The target is a predicted Fe-Mo cluster-binding protein of the NifX family from Campylobacterota, and the sequence used here may be a single domain of it. The binder is an antibody Fv, a VH paired with a VL. Every structure here, and every change in binding, comes from computation and not from an experiment.

Target sequence: MRVVYPTDENMGYLSRRGAHFGKAKFYTIIILEDGKIVDVDVIENPGHSSGACANAVSNIMALNPDALVVSGIGGSPAAKFAEAGLDVYYDPESPTVEKSIEKLLKNELKNISGQGTCSAH

Starting binder, VH and VL: VH: QVQLVQSGAEVKKPGASVKVSCETSGYTFTGDNSSWVRQAPGHGLEWMGWINPNLGETNYAQKLQGRVTMTTDTSTSTAYMELRSLRSDDTAVYYCARSRPGRRSLDYWGQGTLVTVSS VL: DIQMTQSPSSVSASVGDRVTITCRASQGIRNKLAWFQHKPGKAPKLLIYAASTLQSGVPSRFSGSGSGTDFTLTISSLQPEDFATYYCQQYFLQRLTFGQGTRLEIK

In silico complex, binder last:
């Protein structure tokens, strides 16, 4: 299972998670087998300085992901990921990929495919 | 060894409800979703819904919205499916199955529960 | 919801034959396709997931191929125990759907 994390660092699964999925410096790709991390790739986000919706969706889908884990996502990109069949999980709390992966493997993260997470405050 | 053991066959009248249980063992119950699938005589497999036993989140087949409730008891590692307002075309074998949250493939199945709805 | 259409509805074949079954999705589903074997009186059995990944414990004579909308299950040398109904199932969306099934009969 290929899980994509937007991250602010190139530190593998120890990387700090990015607040916005489209503006993060990196995409960290976690390969899971039988509930264990078996490989990690880190890719620079080519759209780091560009718009978050259209380019970010295609850039992430080009990584052949099974899932995306976000700290927040707007309704429009969430709908586009759902149309593309990508599972989108919501983790607003974990500071690092490692801590978020622990929650994902415990089935503690909500699947928000097609739903935005933006709060009005 | 992963096992899913379902409750026994039931006979119901139209308008009644049925609740099928699925007791699991050999895996961490809350770590995976539970799905329900049925097969009417002469028909193919029909997916009914899934439940996340850790969060209580559910997703039901559109045709069954409003008639089905899926629940779990984590203290007994048991999933439940309740179908209300039964009709004769609800006669089927009902299966529970395990699905991983990120993969959604149904890798282990219960033995099935025959529910007969007749007047 | 995504409709899954299998072909043929039934097939009759001999032990040792190569058998192919097709499955078409009403929209692109990438590789989010599973194949199941179902025998009367038993629970369905997962054969293949991710279109082509063989489930642990499934004989290597089973293989899957395809992506997007068109998928194929192949049994390279049919055995007597392969008499069953076969279902494809998409898990591209959260609401899962099965194909109508293909009944494999042994001559």
């Amino acid at each position: 299972m290929r899980v994509v994390y937007p991250t602010d660092e190139n530190m593998g699964y120890l990387s700090r998670r990015g607040a916005h999925f489209g503006k993060a410096k990196f995409y960290t790709i976690i390969i899971l087998e039988d509930g264990k991390i078996v490989d990690v790739d880190v890719i620079e986000n080519p759209g780091h300085s560009s718009g978050a919706c259209a380019n970010a969706v295609s850039n992430i889908m080009a990584l052949n992901p099974d899932a995306l884990v976000v700290s927040g996502i707007g309704g429009s990109p969430a709908a586009k990921f759902a149309e593309a069949g990508l599972d989108v999980y919501y983790d607003p709390e974990s500071p690092t990929v490692e801590k978020s992966i622990e929650k994902l493997l415990k089935n503690e993260l909500k699947n928000i495919s097609g739903q935005g997470t933006c709060s009005a405050h | 060894q992963v096992q899913l053991v379902q409750s026994g066959a039931e006979v119901k009248k139209p308008g009644a409800s049925v609740k099928v249980s699925c007791e699991t063992s050999g895996y961490t119950f809350t770590g995976d979703n539970s799905s329900w699938v049925r097969q009417a005589p002469g028909h193919g497999l029909e997916w009914m819904g899934w439940i996340n036993p850790n969060l209580g989140e559910t997703n039901y087949a559109q045709k069954l919205q409003g008639r089905v409730t899926m629940t779990t008891d984590t203290s007994t590692s048991t999933a439940y499916m309740e179908l209300r307002s039964l009709r004769s075309d609800d006669t089927a074998v009902y299966y529970c199955a395990r699905s991983r949250p990120g993969r959604r493939s149904l890798d282990y199945w219960g033995q099935g529960t025959l529910v007969t709805v007749s007047s | 919801d995504i409709q899954m259409t299998q072909s043929p509805s039934s097939v009759s074949a001999s032990v040792g034959d190569r058998v192919t079954i097709t499955c078409r999705a009403s929209q692109g589903i990438r590789n989010k396709l599973a194949w199941f074997q179902h025998k009367p009186g038993k629970a369905p059995k997962l054969l293949i997931y991710a279109a082509s990944t063989l489930q642990s414990g499934v004989p290597s004579r089973f293989s899957g191929s395809g992506s997007g909308t068109d998928f194929t299950l192949t049994i390279s040398s049919l055995q007597p125990e392969d008499f069953a109904t076969y279902y494809c199932q998409q898990y591209f969306l959260q609401r899962l759907t099965f194909g109508q099934g293909t009944r494999l009969e042994i001559k």

Residues are counted straight along each chain as shown, not by an antibody numbering scheme.

The starting design sits across two neighboring areas of the target. VH covers the stretch from Lys106 to Lys110. Here Asn33 and Asn52 hydrogen-bond to target Asn107, Asn54 bonds to the backbone of Lys106, and Leu55 packs on Glu108 and Lys110. The third VH loop lies over a strand: the backbone of Gly102 bonds to Tyr89, and Arg104 forms a salt bridge with Asp87. VL covers the other area. Arg30 bonds to the backbone of Pro65, Lys32 pairs with Asp66, Phe92 packs on Glu83, Ala84 and Gly85, and Gln94 reaches Asn111. This design is the first template, and each mutant is compared with the best design so far.

The first mutant carries three mutations: VH Thr30 to His, VH Arg104 to His and VL Arg30 to Thr. In the template, the backbone of Thr30 bonds to target Asn107, Arg104 pairs with Asp87, and VL Arg30 holds the backbone of Pro65. Predicted affinity falls sharply, and the template stays. The model no longer places the mutant with any confidence, so there are no new contacts to read. Losing a full positive charge opposite Asp87 may contribute.

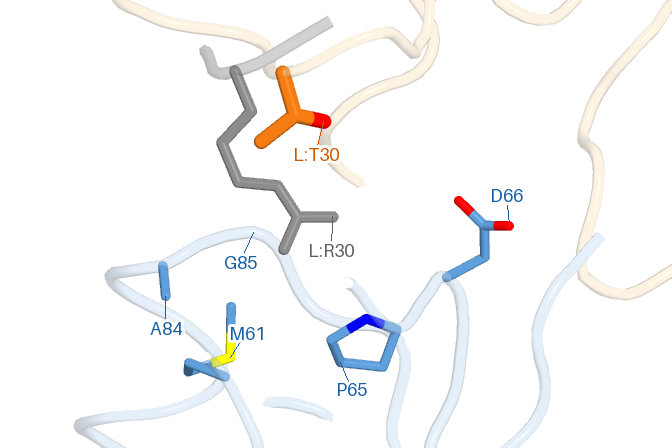
VL Arg30 to Thr, with the old side chain in gray, the new one in orange and target residues Met61, Pro65, Asp66, Ala84 and Gly85 in blue. Throughout, dashed lines are the polar contacts of just the one model drawn; only those that persist from model to model count as bonds in the text.

Next come VH Asn52 to Ser and VL Phe92 to Arg. Asn52 bonds to both the side chain and the backbone of target Asn107, while Phe92 lies against Glu83, Ala84 and Gly85. This mutant also takes a large predicted loss, and it is dropped. Its binding mode is again uncertain. Serine is shorter than asparagine and has no amide, so it probably cannot replace both bonds to Asn107. What arginine does at position 92 remains unclear.

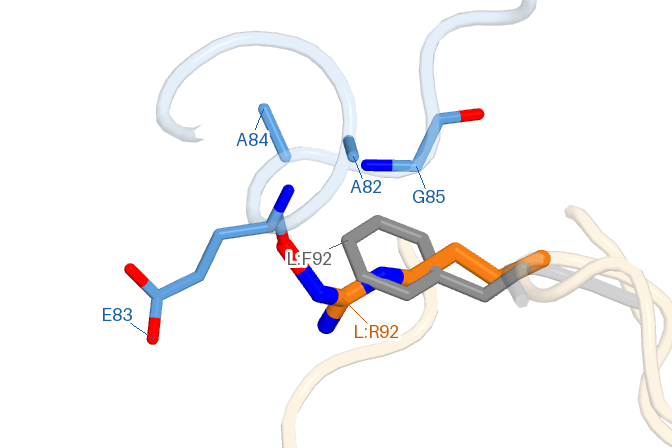
VL Phe92 to Arg beside target residues Ala82, Glu83, Ala84 and Gly85.

Another mutant changes VH Asn52 to Phe and VH Glu57 to Tyr. Asn52 has the same two bonds to Asn107, and Glu57 only grazes Lys110 and Asn111. Predicted affinity drops steeply, so the template is unchanged. No reliable pose emerges. Phenylalanine has no polar group to offer Asn107, which is a likely part of the problem, though the two mutations are not separated.

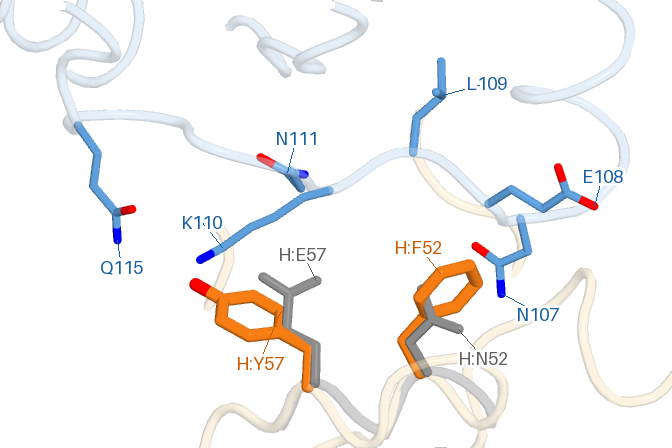
VH Asn52 to Phe and Glu57 to Tyr, laid onto the earlier design's pose, near target residues Asn107, Glu108, Leu109, Lys110, Asn111 and Gln115.

VH Arg104 to Thr is then paired with VL Arg30 to Ser. The first removes the partner of Asp87, and the second removes the side chain that bonds to the backbone of Pro65. The predicted loss is large once more, and the mutant is set aside. The model cannot settle on a placement. Both replacements are short and uncharged, so neither is likely to do the work of the arginine it replaces.

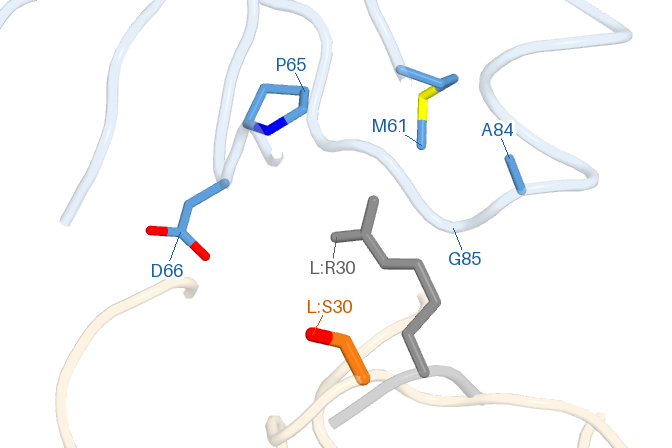
VL Arg30 to Ser, with target residues Met61, Pro65, Asp66, Ala84 and Gly85.

VL Arg30 to Ser returns, now with VH Leu55 to Pro and VH Glu57 to Asp. Leu55 packs on Glu108 and Lys110, Glu57 has only its light touch on Lys110 and Asn111, and Arg30 holds Pro65. Predicted affinity plunges, and the template survives intact. With no dependable pose, the contacts cannot say which mutation matters most. Proline is rigid and may disturb the loop around position 55.

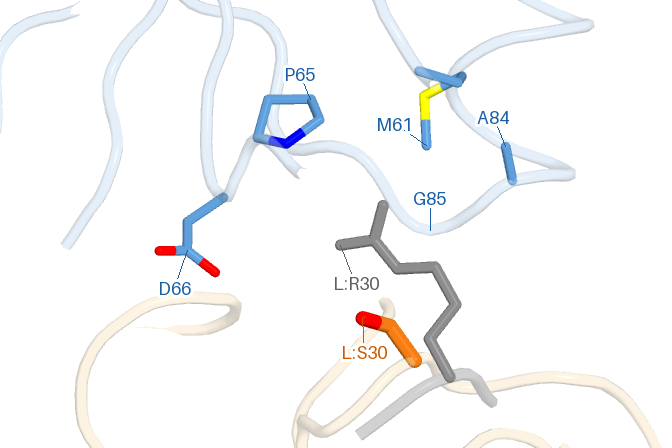
VL Arg30 to Ser, laid onto the earlier design's pose, near target residues Met61, Pro65, Asp66, Ala84 and Gly85.

The following mutant combines VH Glu57 to Gln with VH Gly102 to Ile. Glu57 makes little contact, and Gly102 has no side chain, touching Tyr89 only through its backbone. Predicted affinity rises, and both mutations enter the template. Gln57 now bonds to the backbone of Asn111 and packs on that residue, while Ile102 packs on Met1 and Leu104. The added greasy surface at 102 plausibly helps, but the pair was never split.

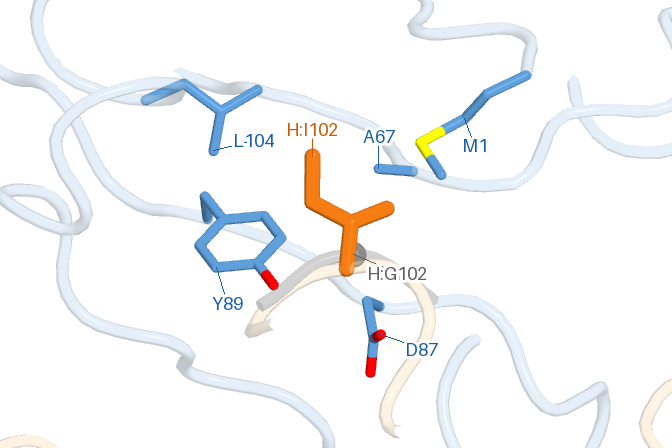
VH Gly102 to Ile beside target residues Met1, Ala67, Asp87, Tyr89 and Leu104.

On this new template, VH Asn52 becomes Tyr and VH Arg104 becomes Thr. Asn52 still bonds to Asn107, and Arg104 still pairs with Asp87. The mutant suffers a severe predicted loss and is rejected. The model again loses its confident pose. Tyrosine can hydrogen-bond, but it is much bulkier than asparagine, so size may count against it here, alongside the lost charge at 104.

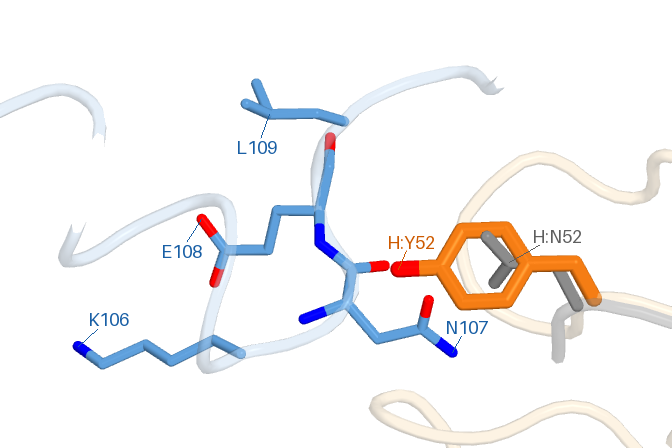
VH Asn52 to Tyr, laid onto the earlier design's pose, with target residues Lys106, Asn107, Glu108 and Leu109.

Now VH Asn54 changes to Asp and VL Lys32 to Ser. Asn54 bonds to the backbone of Lys106 and Asn107, and Lys32 forms the salt bridge with Asp66. Predicted affinity falls, and the template holds. Asp54 keeps only faint contact with Asn107 and Glu108, and Ser32 makes no steady contact at all. The likely cost is polar: one charge pair is gone, and an acid now sits near Glu108.

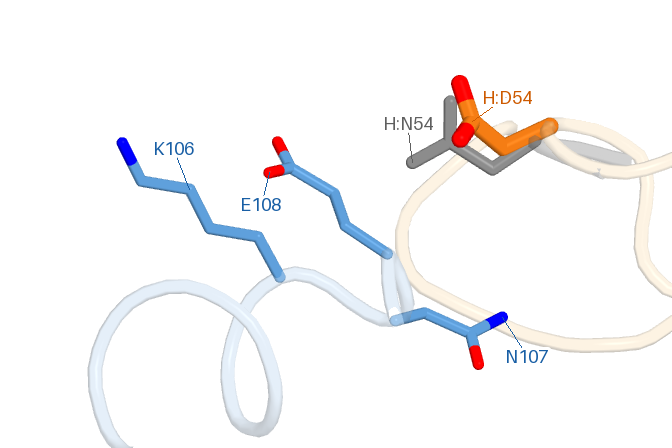
VH Asn54 to Asp near target residues Lys106, Asn107 and Glu108.

A triple mutant brings VH Pro101 to Leu, VH Arg104 to Ser and VL Gln94 to Arg. Pro101 packs on Asn107 and bonds to Tyr89 through its backbone, Arg104 pairs with Asp87, and Gln94 bonds to Asn111 and Ser113. Predicted affinity declines, so nothing is carried forward. Yet several contacts grow: Leu101 packs on Leu104, Leu105 and Asn107, and Arg94 bonds to and packs on Asn111. Ser104 touches nothing steadily, so the lost salt bridge may outweigh the gains.

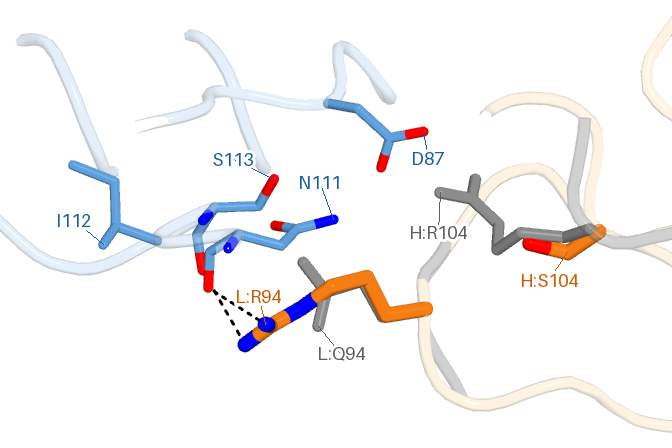
VL Gln94 to Arg and VH Arg104 to Ser, with target residues Asp87, Asn111, Ile112 and Ser113.

VH Gly31 to Ser and VH Arg104 to Tyr come together next. Gly31 only brushes Lys106 and Asn107, while Arg104 still holds Asp87. The result is a predicted drop in affinity, and the template remains. Ser31 adds little beyond a light touch on Leu105. Tyr104 bonds to Asn111 instead of pairing with Asp87, and a neutral hydrogen bond may be a poor trade for a salt bridge.

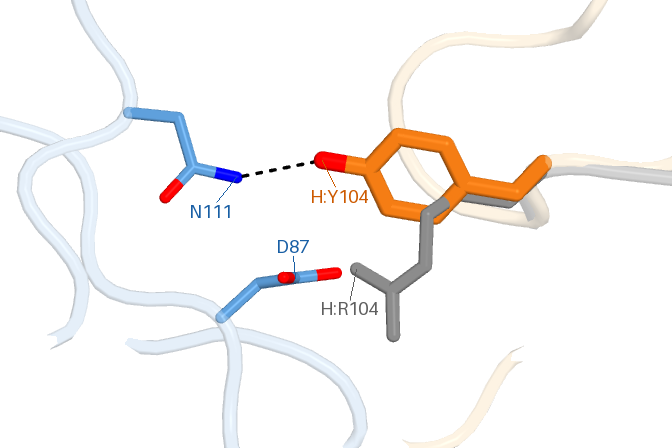
VH Arg104 to Tyr beside target residues Asp87 and Asn111.

Position 31 changes again, this time VH Gly31 to Tyr, along with VH Leu55 to Ile. Gly31 has its slight contact with Lys106 and Asn107, and Leu55 packs on Glu108, Leu109 and Lys110. Predicted affinity climbs, and both mutations join the template. Tyr31 packs on Lys106, whereas Ile55 keeps Glu108 and Lys110 but gives up Leu109. The broad aromatic ring against the lysine chain is a plausible source of the gain.

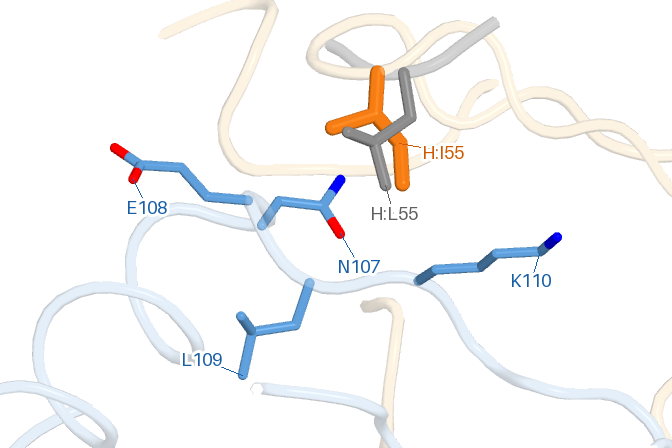
VH Leu55 to Ile near target residues Asn107, Glu108, Leu109 and Lys110.

The next mutant takes VH Tyr31 to Ser and VH Asn54 to Asp. Tyr31 packs on Lys106, and Asn54 bonds to the Lys106 backbone while packing on Asn107 and Glu108. Predicted affinity slips back, and the template is kept. Both new residues make only weak contacts, Ser31 with Lys106 and Asn107, Asp54 with Asn107 and Glu108. Less surface at 31 and a negative charge near Glu108 would both fit the loss.

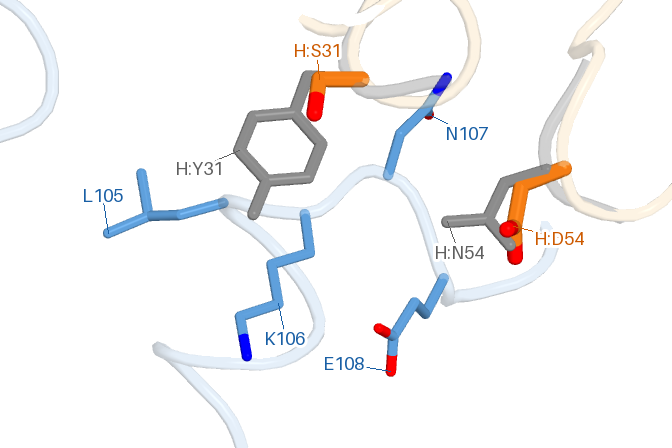
VH Asn54 to Asp and Tyr31 to Ser, with target residues Leu105, Lys106, Asn107 and Glu108.

Three mutations follow: VH Arg103 to Lys, VH Arg104 to Gly and VL Phe92 to Asn. Arg103 packs on Met1, Arg104 pairs with Asp87, and Phe92 packs on Ala84 and Gly85. Predicted affinity rises, and all three are carried forward. Gly104 has no steady contact, but Lys103 takes over the salt bridge with Asp87, bonds to the Gly85 backbone and packs on Asp66. Asn92 bonds to the Ala84 backbone. Moving the positive charge to 103 probably makes the loss at 104 affordable.

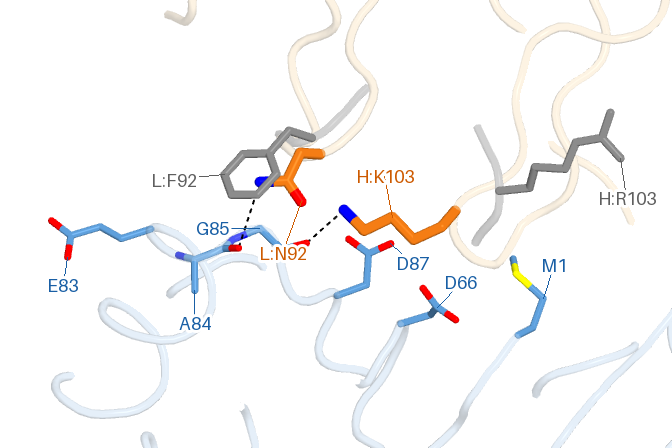
VH Arg103 to Lys and VL Phe92 to Asn, with target residues Met1, Asp66, Glu83, Ala84, Gly85 and Asp87.

In VL, Asn31 then becomes His and Lys32 becomes Arg. Asn31 has no steady contact, and Lys32 pairs with Asp66. Predicted affinity falls, leaving the template as it was. His31 bonds to Asp66, and Arg32 pairs with Asp87 and bonds to the backbone of Asp66 and Gly85. Meanwhile, Lys103 loses its packing on both acids and its bond to Gly85. The larger arginine may crowd Lys103 on ground they now share.

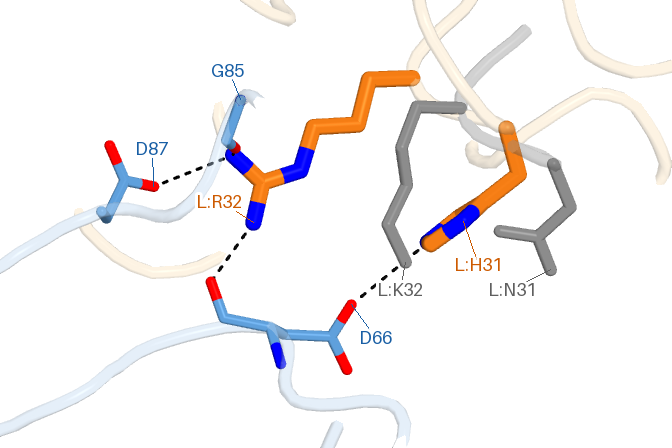
VL Lys32 to Arg and Asn31 to His beside target residues Asp66, Gly85 and Asp87.

Another mutant pairs VH Lys103 to Asn with VL Gln94 to Thr. Lys103 has its salt bridge with Asp87 and its contacts with Asp66 and Gly85, and Gln94 bonds to Asn111 and Ser113. Predicted affinity goes down, and the template stands. Asn103 and Thr94 both make only glancing contacts. Asparagine is neutral, so it cannot replace the salt bridge, which is probably part of the cost.

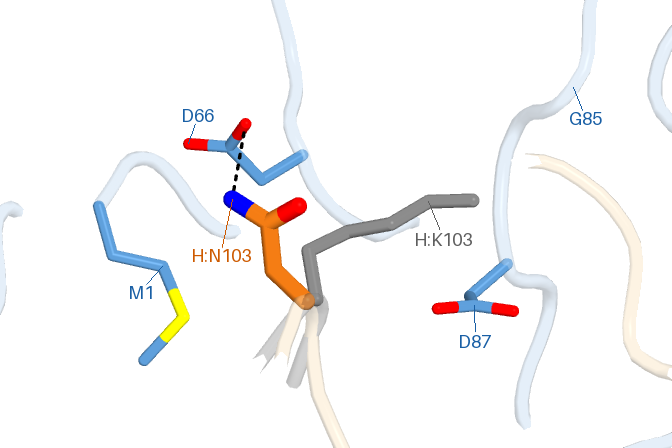
VH Lys103 to Asn near target residues Met1, Asp66, Gly85 and Asp87.

The best design overall is therefore the template that came out of the Lys103, Gly104 and Asn92 mutant. It differs from the start at seven positions: VH Tyr31, Ile55, Gln57, Ile102, Lys103 and Gly104, and VL Asn92. Its predicted affinity is far above that of the start, with a confident modelled interface.

Final binder, VH and VL: VH: QVQLVQSGAEVKKPGASVKVSCETSGYTFTYDNSSWVRQAPGHGLEWMGWINPNIGQTNYAQKLQGRVTMTTDTSTSTAYMELRSLRSDDTAVYYCARSRPIKGSLDYWGQGTLVTVSS VL: DIQMTQSPSSVSASVGDRVTITCRASQGIRNKLAWFQHKPGKAPKLLIYAASTLQSGVPSRFSGSGSGTDFTLTISSLQPEDFATYYCQQYNLQRLTFGQGTRLEIK

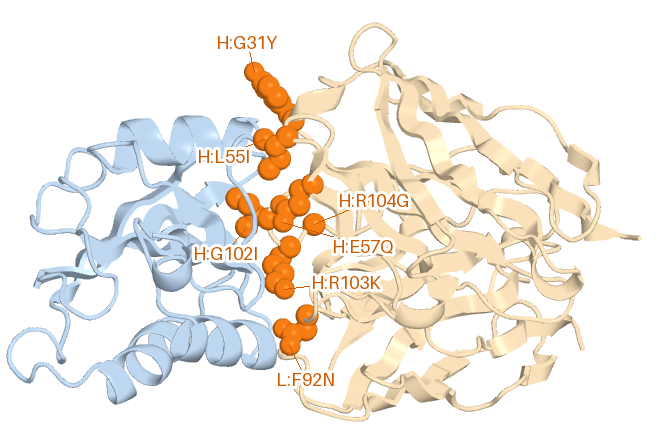
The whole final complex, with the target in pale blue, the binder in pale orange and the side chains that differ from the start as orange spheres.

Taken together, the predictions favor a binder that meets two kinds of surface. The first is the acidic pair, Asp66 and Asp87, which calls for positive charge. VL Lys32 serves Asp66, and neither Ser nor Arg improves on it in the combinations tried. Asp87 needs a partner from the third VH loop: Arg104 at first, Lys103 later. Neutral residues or His at 104 accompany a loss every time except when Lys103 arrives too.

The second is the polar stretch around Asn107, which calls for compact amides. VH Asn52 gives way badly to Ser, Phe and Tyr, and Asn54 to Asp fails twice, always alongside other changes. VH Asn33 bonds to Asn107 as well but was never varied. Farther along, Gln57 in VH and Gln94 in VL suit Asn111.

Around these anchors, the predictions favor Tyr31 on Lys106, Ile55 on Glu108 and Lys110, and Ile102 on Met1 and Leu104. In VL, Arg30 seems worth keeping for its hold on the Pro65 backbone, and Asn92 suits the Ala84 backbone. The things to avoid are acid beside Glu108, short neutral side chains where a salt bridge is needed, and bulky rings at position 52. Since every mutant changes at least two residues, these remain leanings about single positions, not proofs.